# Interface substitutions in a minibinder against a ChsH2 zinc ribbon protein

The starting design was an 89-residue minibinder modelled against a ChsH2 rubredoxin-like zinc ribbon domain-containing protein from Nitrososphaerota.

Target sequence: MSIFEVELKKGKFVIPECLTCKDVVWPPSDYCSLCFGKVNWRKSDGIGKILEYSKKGNIFFCLAEFEKKIRIMGTLQVYSNQPEIGKKVKLDTCKVDGRNYNFTMTLV

Starting design: GERRVRARLYDNRRNRLYENVRVFVYDDGSMTIEFDGLRLELTPDEDRDDDYFRARFEGDDREGRAIAFDDAVVIRTFDGNYLLMPPRN

Structure prediction before any mutation:
């Protein structure tokens, strides 16, 4: 079980950043694919932007980009502020179900 | 009959976006998504609403699920999750 999955089960979004290249490594790995150096697993602020969204009844689904590279699929909680491509979202909950991740996001 | 449309397909497990995939939509509501030499088949789940599908890769008996939203189809398979979206204008 990877560090990413361990922290996700605790509800924490941590990402691997290469200590040498200073780039986010995604998909997550303990080693940078460019320089083969070690990564630092740091918390993300969980702020991303909507790339895509769609509605089914009162339920919204979105694809959002975090850290300029990481894409997260999940449900979007919509109250009064309506989604638009490029609007900011915050990652609220993160649950792991086997190999599937269940994310919930809200508009910032 | 069948309709042929273009779509974008996001492979979430691999963090990969295919900008222009071919989708065949059939009269019974089933769909076939062709990408990267693969065929992903969605068939309506007749025990549920028209928006629900069983999902299978051609030649594989492991079944996933898909749900159609207004402007996207969310697909969950043994090989990861996918998002099917219309082309950008």
């Amino acid at each position: 079980m990877s560090i990413f999955e361990v922290e996700l089960k605790k509800g924490k979004f941590v990402i691997p950043e290469c200590l040498t290249c200073k780039d986010v490594v995604w998909p997550p790995s303990d080693y940078c694919s460019l320089c083969f150096g070690k990564v630092n697993w740091r918390k993300s602020d969980g702020i991303g932007k909507i790339l895509e969204y769609s509605k089914k009844g009162n339920i919204f689904f979105c694809l959002a980009e975090f850290e300029k590279k990481i894409r997260i699929m999940g449900t979007l909680q919509v109250y009064s502020n309506q989604p638009e491509i490029g609007k900011k979202v915050k990652l609220d909950t993160c649950k792991v179900d086997g190999r599937n991740y269940n994310f919930t996001m809200t508009l910032v | 009959g069948e309709r042929r449309v273009r779509a974008r397909l996001y492979d979430n497990r691999r963090n990969r976006l295919y900008e222009n995939v071919r989708v065949f939509v059939y009269d019974d509501g089933s769909m076939t998504i062709e990408f990267d030499g693969l065929r992903l088949e969605l068939t309506p789940d007749e025990d549920r609403d028209d928006d629900y599908f069983r999902a299978r890769f051609e030649g594989d008996d492991r079944e996933g699920r898909a749900i159609a939203f207004d402007d996207a189809v969310v697909i969950r398979t043994f090989d990861g999750n996918y998002l099917l979206m219309p082309p950008r204008n």

The binder laid its strands and loops across the target's strands. Binder Y10 and L83 shared a hydrophobic patch formed by target L63 and M73, while binder F69 rested against target S54, K55, K56, I59 and F61. Next to it, the backbone of binder D70 and D71 hydrogen bonded to the target strand carrying S54. Salt bridges linked binder R8 and R88 to target E52, and binder D51 to target K56.

All structures and binding outcomes here were computed predictions, not measurements. Each trial was built on and compared with the baseline, the best design up to that point. Substitutions always refer to the binder.

## The loop beside target S54 and the flanking contacts

In trial 1, the D70E+R88L variant was predicted to bind about as well as the baseline. Binder E70 preserved the backbone hydrogen bonds to target S54 and K55, along with the packing against K55. Binder L88 gave up the salt bridge to target E52, and binder L83 lost contact with target L63, suggesting that neither interaction was essential. The baseline was unchanged.

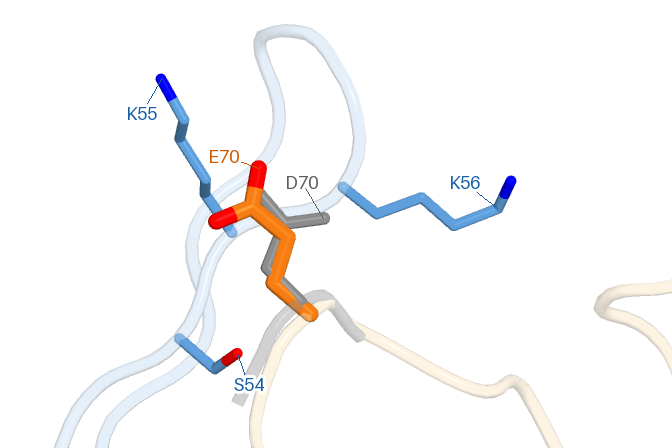
D70E beside target S54, K55 and K56, with the old side chain in gray, the new one in orange and target residues in blue. Throughout, dashed lines are the polar contacts of just the one model drawn; the text counts only contacts that most of the models share.

For N15D+D70A, trial 2 returned essentially unaltered predicted binding. Binder position 15 exchanged its contact with target W26 and its hydrogen bond to the target K69 backbone for a salt bridge with target R71. Binder A70 retained the backbone bonds but no longer packed against target K55. Among other shifts, a salt bridge formed between binder R65 and target D97, while that of binder R88 disappeared. Gains and losses may have cancelled, and neither substitution was kept.

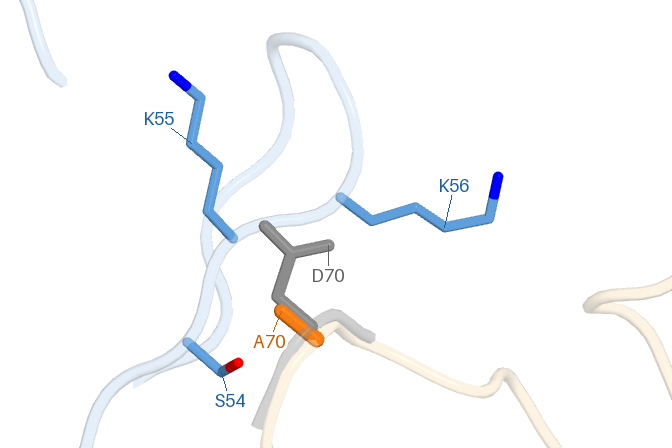
D70A with target S54, K55 and K56.

## The hydrophobic surface around target F61 and M73

Trial 3 combined F69S+D71F, and predicted affinity was lowered relative to the baseline. The variant could not be placed reliably, so its contacts were unknown. Serine removed the ring that had spanned target K55, K56, I59 and F61, a plausible cause, although the bulky phenylalanine introduced near target S54 may also have contributed.

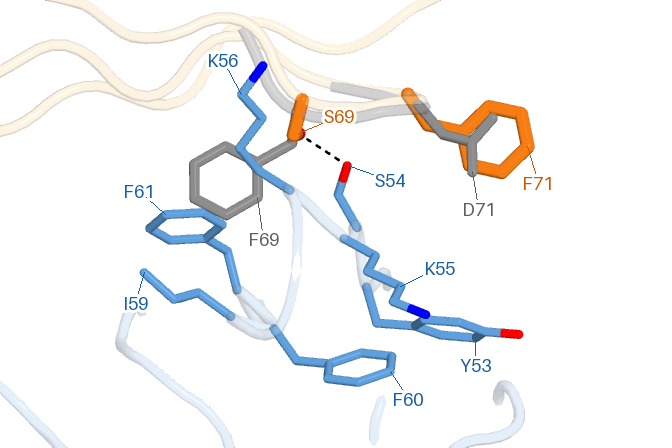
F69S+D71F with target Y53 to K56 and I59 to F61.

Y10R, in trial 4, was far weaker than the baseline in predicted binding. The tyrosine had lain against target L63, R71 and M73, and no dependable complex emerged with arginine. Replacing an aromatic ring with a flexible, positive side chain probably suited neither the hydrophobic patch nor the charge of target R71.

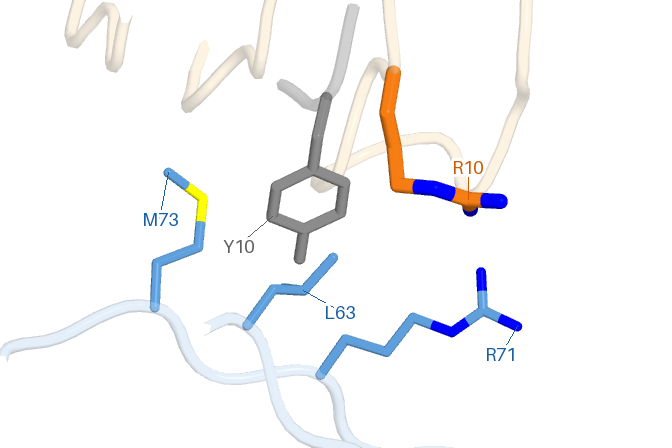
Y10R with target L63, R71 and M73.

With Y10A+F69E in trial 5, predicted binding went down sharply, and the binder's position was unresolved. Alanine was presumably too short to cover target L63 and M73, while glutamate brought a charge toward target I59 and F61. Because both rings were removed together, their contributions could not be separated.

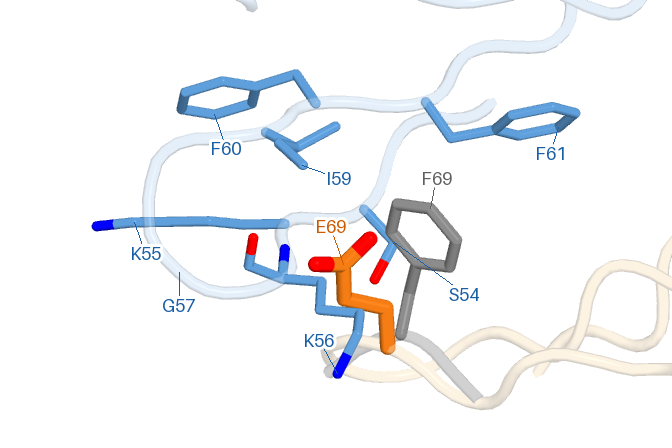
F69E, with the variant overlaid on the earlier design's pose, near target S54 to G57 and I59 to F61.

In trial 6, the N15I+R88E variant was expected to bind worse than the baseline, and it yielded no trustworthy pose. Isoleucine lacked the amide with which asparagine could bond to the target K69 backbone, and glutamate put a like charge near target E52. Losing the binder R88 salt bridge had been tolerated earlier, so repulsion or the change at position 15 seemed the likelier cause.

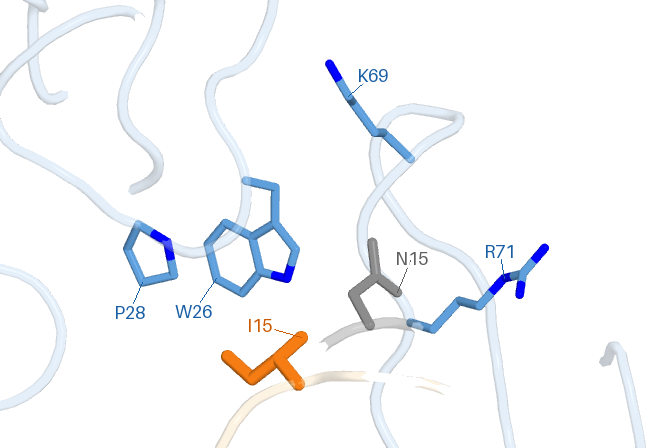
N15I with target W26, P28, K69 and R71.

The prediction for N12Y+F69E in trial 7 was severely impaired binding. Binder N12 had touched target M73, but the tyrosine's contacts could not be established. Glutamate again replaced the ring at binder position 69 and could account for the loss, though the effect of N12Y remained unknown.

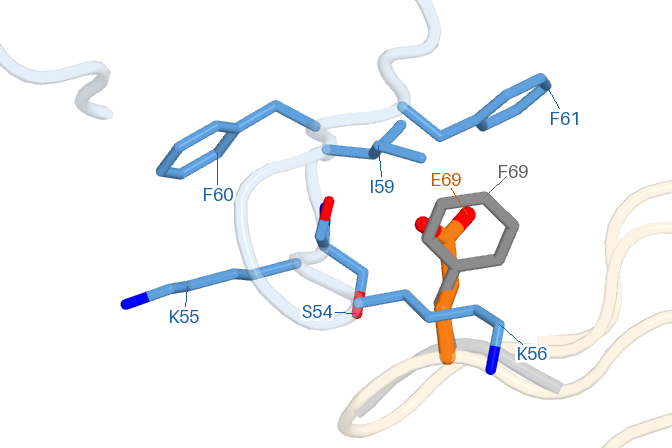
F69E, with the variant superimposed on the earlier design's pose, among target K55, K56, I59 and F61.

Trial 8 tested F69V alone, and computed affinity was greatly lowered. No reliable structure was obtained, but the single substitution showed that hydrophobic character was insufficient here. The short, branched valine probably could not reach across target I59, F61 and the aliphatic parts of K55 and K56 as phenylalanine had.

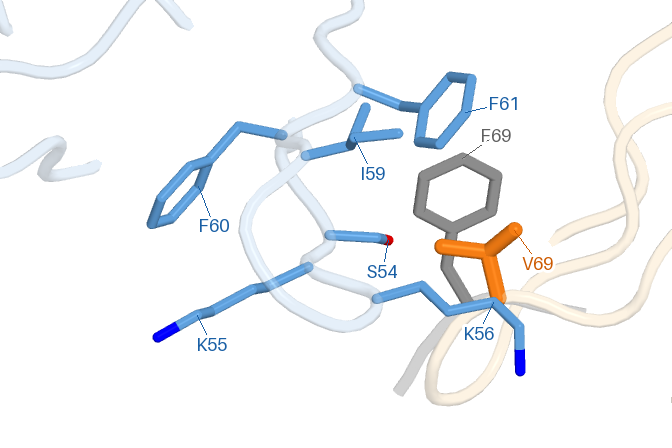
F69V with target S54 to K56 and I59 to F61.

Against the baseline, Y10E+N15W in trial 9 was predicted to be much weaker, with no well-defined binding mode. Tryptophan added considerable bulk near target W26, and glutamate replaced the ring on target L63 and M73. Together with Y10R, this suggested that binder position 10 tolerated neither charge, although glutamate was not tested alone.

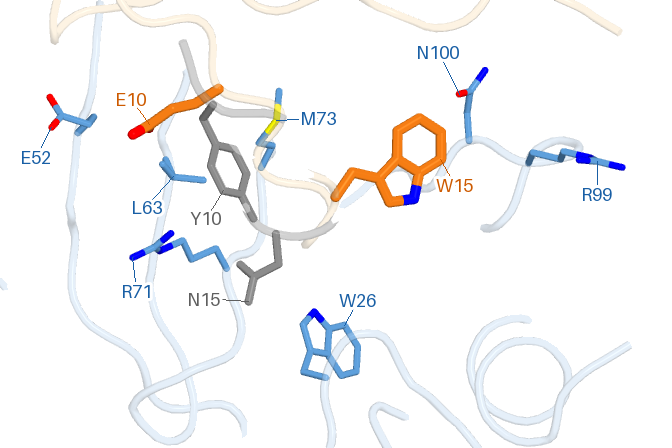
Y10E+N15W, laid onto the earlier design's pose, with target W26, L63, R71 and M73.

## The backbone pairing at target K55

Modelled binding fell steeply with D70L+N81H in trial 10. Leucine removed the negative charge beside target K55, and histidine put a larger ring where binder N81 had met target M73. The complex was too uncertain to show which change mattered.

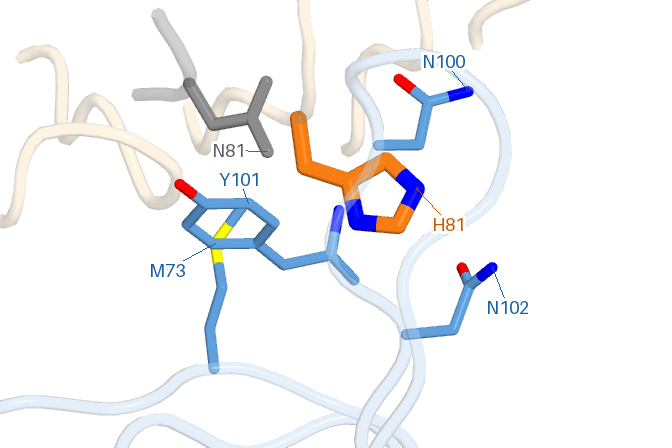
N81H with target M73, N100, Y101 and N102.

In trial 11, the D70A variant was predicted to bind worse. The backbone hydrogen bonds to target S54 and K55 survived, but packing against K55 was lost, pointing to a role for the acidic side chain beside that lysine. Since D70A had left the prediction about level in trial 2, N15D had probably compensated there, perhaps through its salt bridge to target R71.

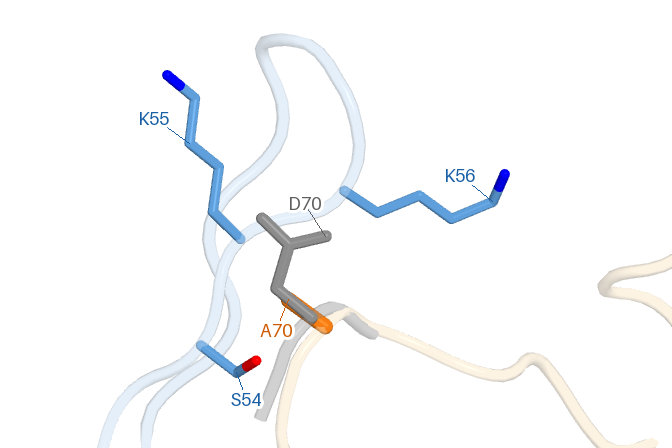
D70A next to target S54, K55 and K56.

For D70P, trial 12 gave heavily impaired predicted binding. Proline lacks an amide hydrogen and restricts the backbone, so it may have disrupted the pairing with target S54 and K55 that alanine preserved. This would explain the larger penalty, but no credible pose was available to confirm it.

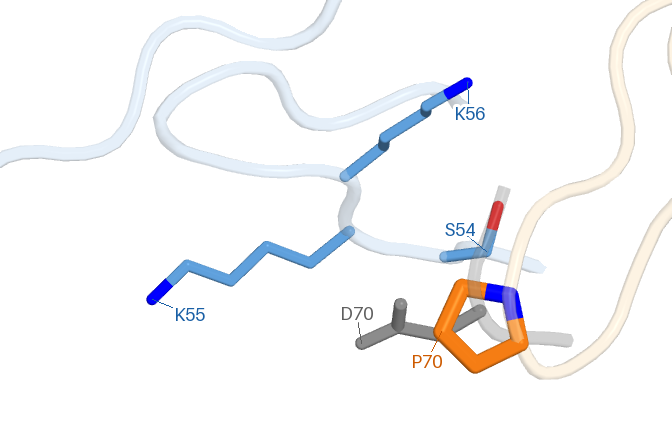
D70P with target S54, K55 and K56.

## The surface around target M73 and Y101

Trial 13 introduced N12Q, and predicted affinity was raised substantially. Asparagine had only rested against target M73. Glutamine, longer by one methylene, kept that contact and hydrogen bonded to the backbone of target M73 and Y101, probably owing to its extra reach. Elsewhere, binder N15 gained a hydrogen bond to the target R71 backbone, the binder T77 backbone bonded to target N100, and binder D79 formed a salt bridge with target R99. Binder L83 lost its contact with target L63. The N12Q design became the baseline.

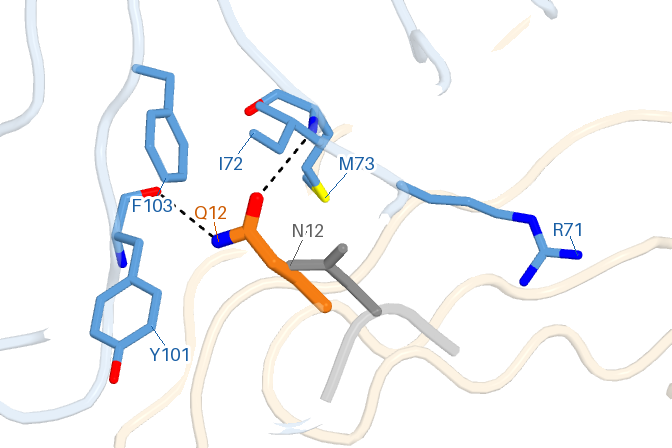
N12Q with target R71, I72, M73, Y101 and F103.

Compared with this baseline, Q12A+D71Y in trial 14 was far weaker in computed binding, and its placement was uncertain. Alanine could not supply the glutamine's hydrogen bonds to the target backbone. Tyrosine may also have disturbed the binder loop beside target S54, so the loss could not be assigned to either substitution.

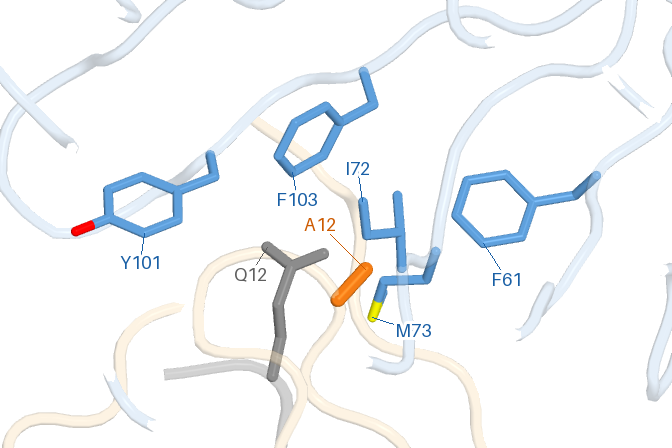
Q12A, with the variant overlaid on the earlier design's pose, near target F61, I72, M73, Y101 and F103.

With Y10F+L83F in trial 15, predicted binding went up. Binder F10 stayed against target L63, R71 and M73, giving up a hydrogen bond that the baseline's tyrosine made to the target R71 backbone. Binder F83 kept the leucine's contacts with target F61 and M73 and extended to C62 and L63, while binder R88 gained a hydrogen bond to the target L51 backbone. Fuller coverage of the hydrophobic patch was a likely explanation, but neither substitution was isolated. Both were carried forward.

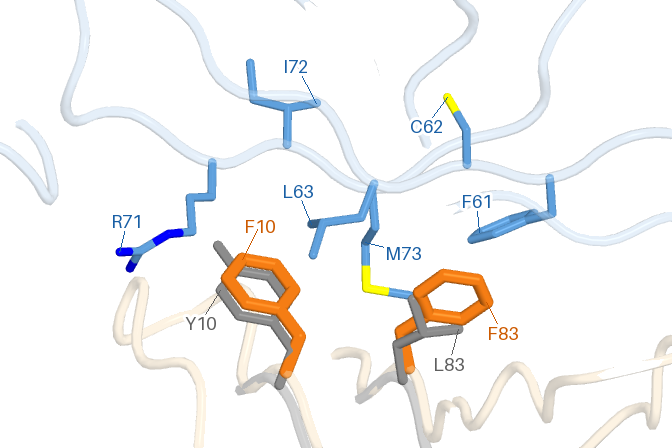
Y10F+L83F with target F61 to L63 and R71 to M73.

In trial 16, the N15F+G80N variant was expected to bind better than the updated baseline. Binder N15 had touched target W26 and P27 and bonded to the backbone of target K69 and R71. Phenylalanine instead settled among target F4, W26, P28, I72 and Y101, a largely nonpolar cluster well suited to a ring. Binder G80 had only grazed the target, whereas the N80 backbone hydrogen bonded to target N100.

Binder R13 also gained a salt bridge to target E5, a hydrogen bond to the target R99 backbone and contact with target Y101. Binder Q12 and R88 lost their bonds to target Y101 and L51, respectively. Both substitutions joined the baseline, with their separate contributions unresolved.

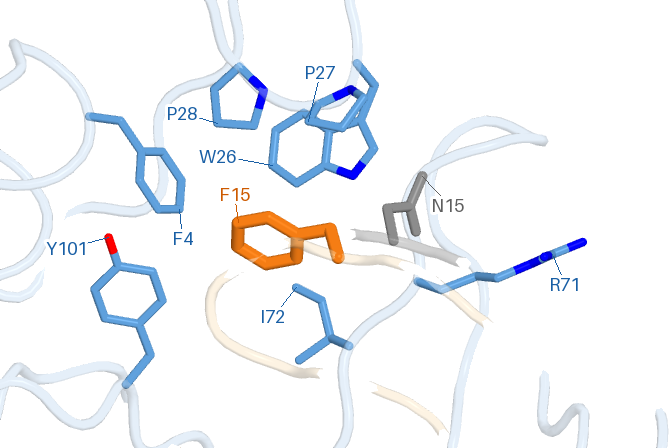
N15F with target F4, W26, P27, P28, I72 and Y101.

The computed result for R13M+F83I in trial 17 was greatly impaired binding. Methionine relieved the like-charge approach to target R99 and packed against it, but forfeited the arginine's salt bridge, hydrogen bond and contact with target Y101. Binder I83 still touched target F61 and M73 but no longer reached C62 or L63. Binder R8 also lost packing against target E52, and binder D71 lost a hydrogen bond to target S54. Either substitution could have driven the decline, and neither was kept.

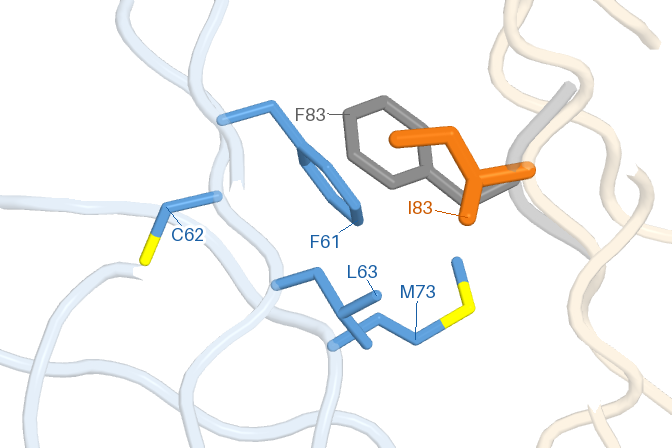
F83I with target F61, C62, L63 and M73.

## The interface as a whole

The best design came from trial 16 and carried Y10F+N12Q+N15F+G80N+L83F. It was predicted to bind far better than the starting design, with a confidently modelled interface.

Final design: GERRVRARLFDQRRFRLYENVRVFVYDDGSMTIEFDGLRLELTPDEDRDDDYFRARFEGDDREGRAIAFDDAVVIRTFDNNYFLMPPRN

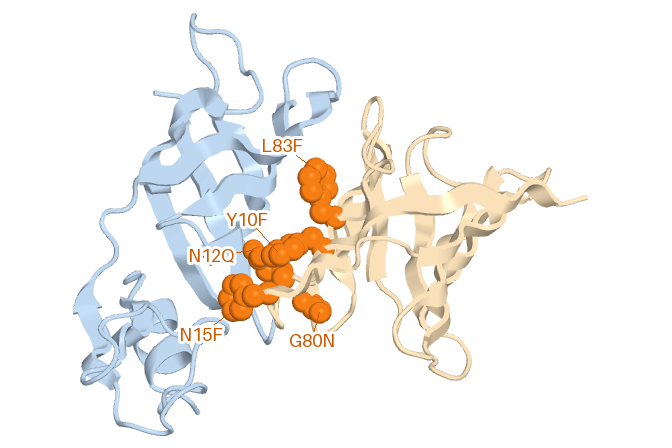
The final complex, with the target in pale blue, the binder in pale orange and side chains that differ from the start as orange spheres.

The predictions favored aromatic coverage of the target's hydrophobic surface: binder F69 against target I59, F61 and the adjacent lysines, and phenylalanine or tyrosine at binder position 10 against target L63 and M73. Binder F83 on the same patch and F15 beside target W26 were each favored as part of a pair, with F10 and N80 respectively. Among polar binder positions, the predictions favored glutamine at 12, long enough to bond to the target M73 backbone, and an acidic residue at 70, beside target K55.

They disfavored small or charged replacements at binder positions 10 and 69, and alanine or especially proline at 70. Evidence from paired substitutions, which was less certain, also supported keeping binder R13, D71 and N81 and avoiding isoleucine at 83 or a negative charge facing target E52.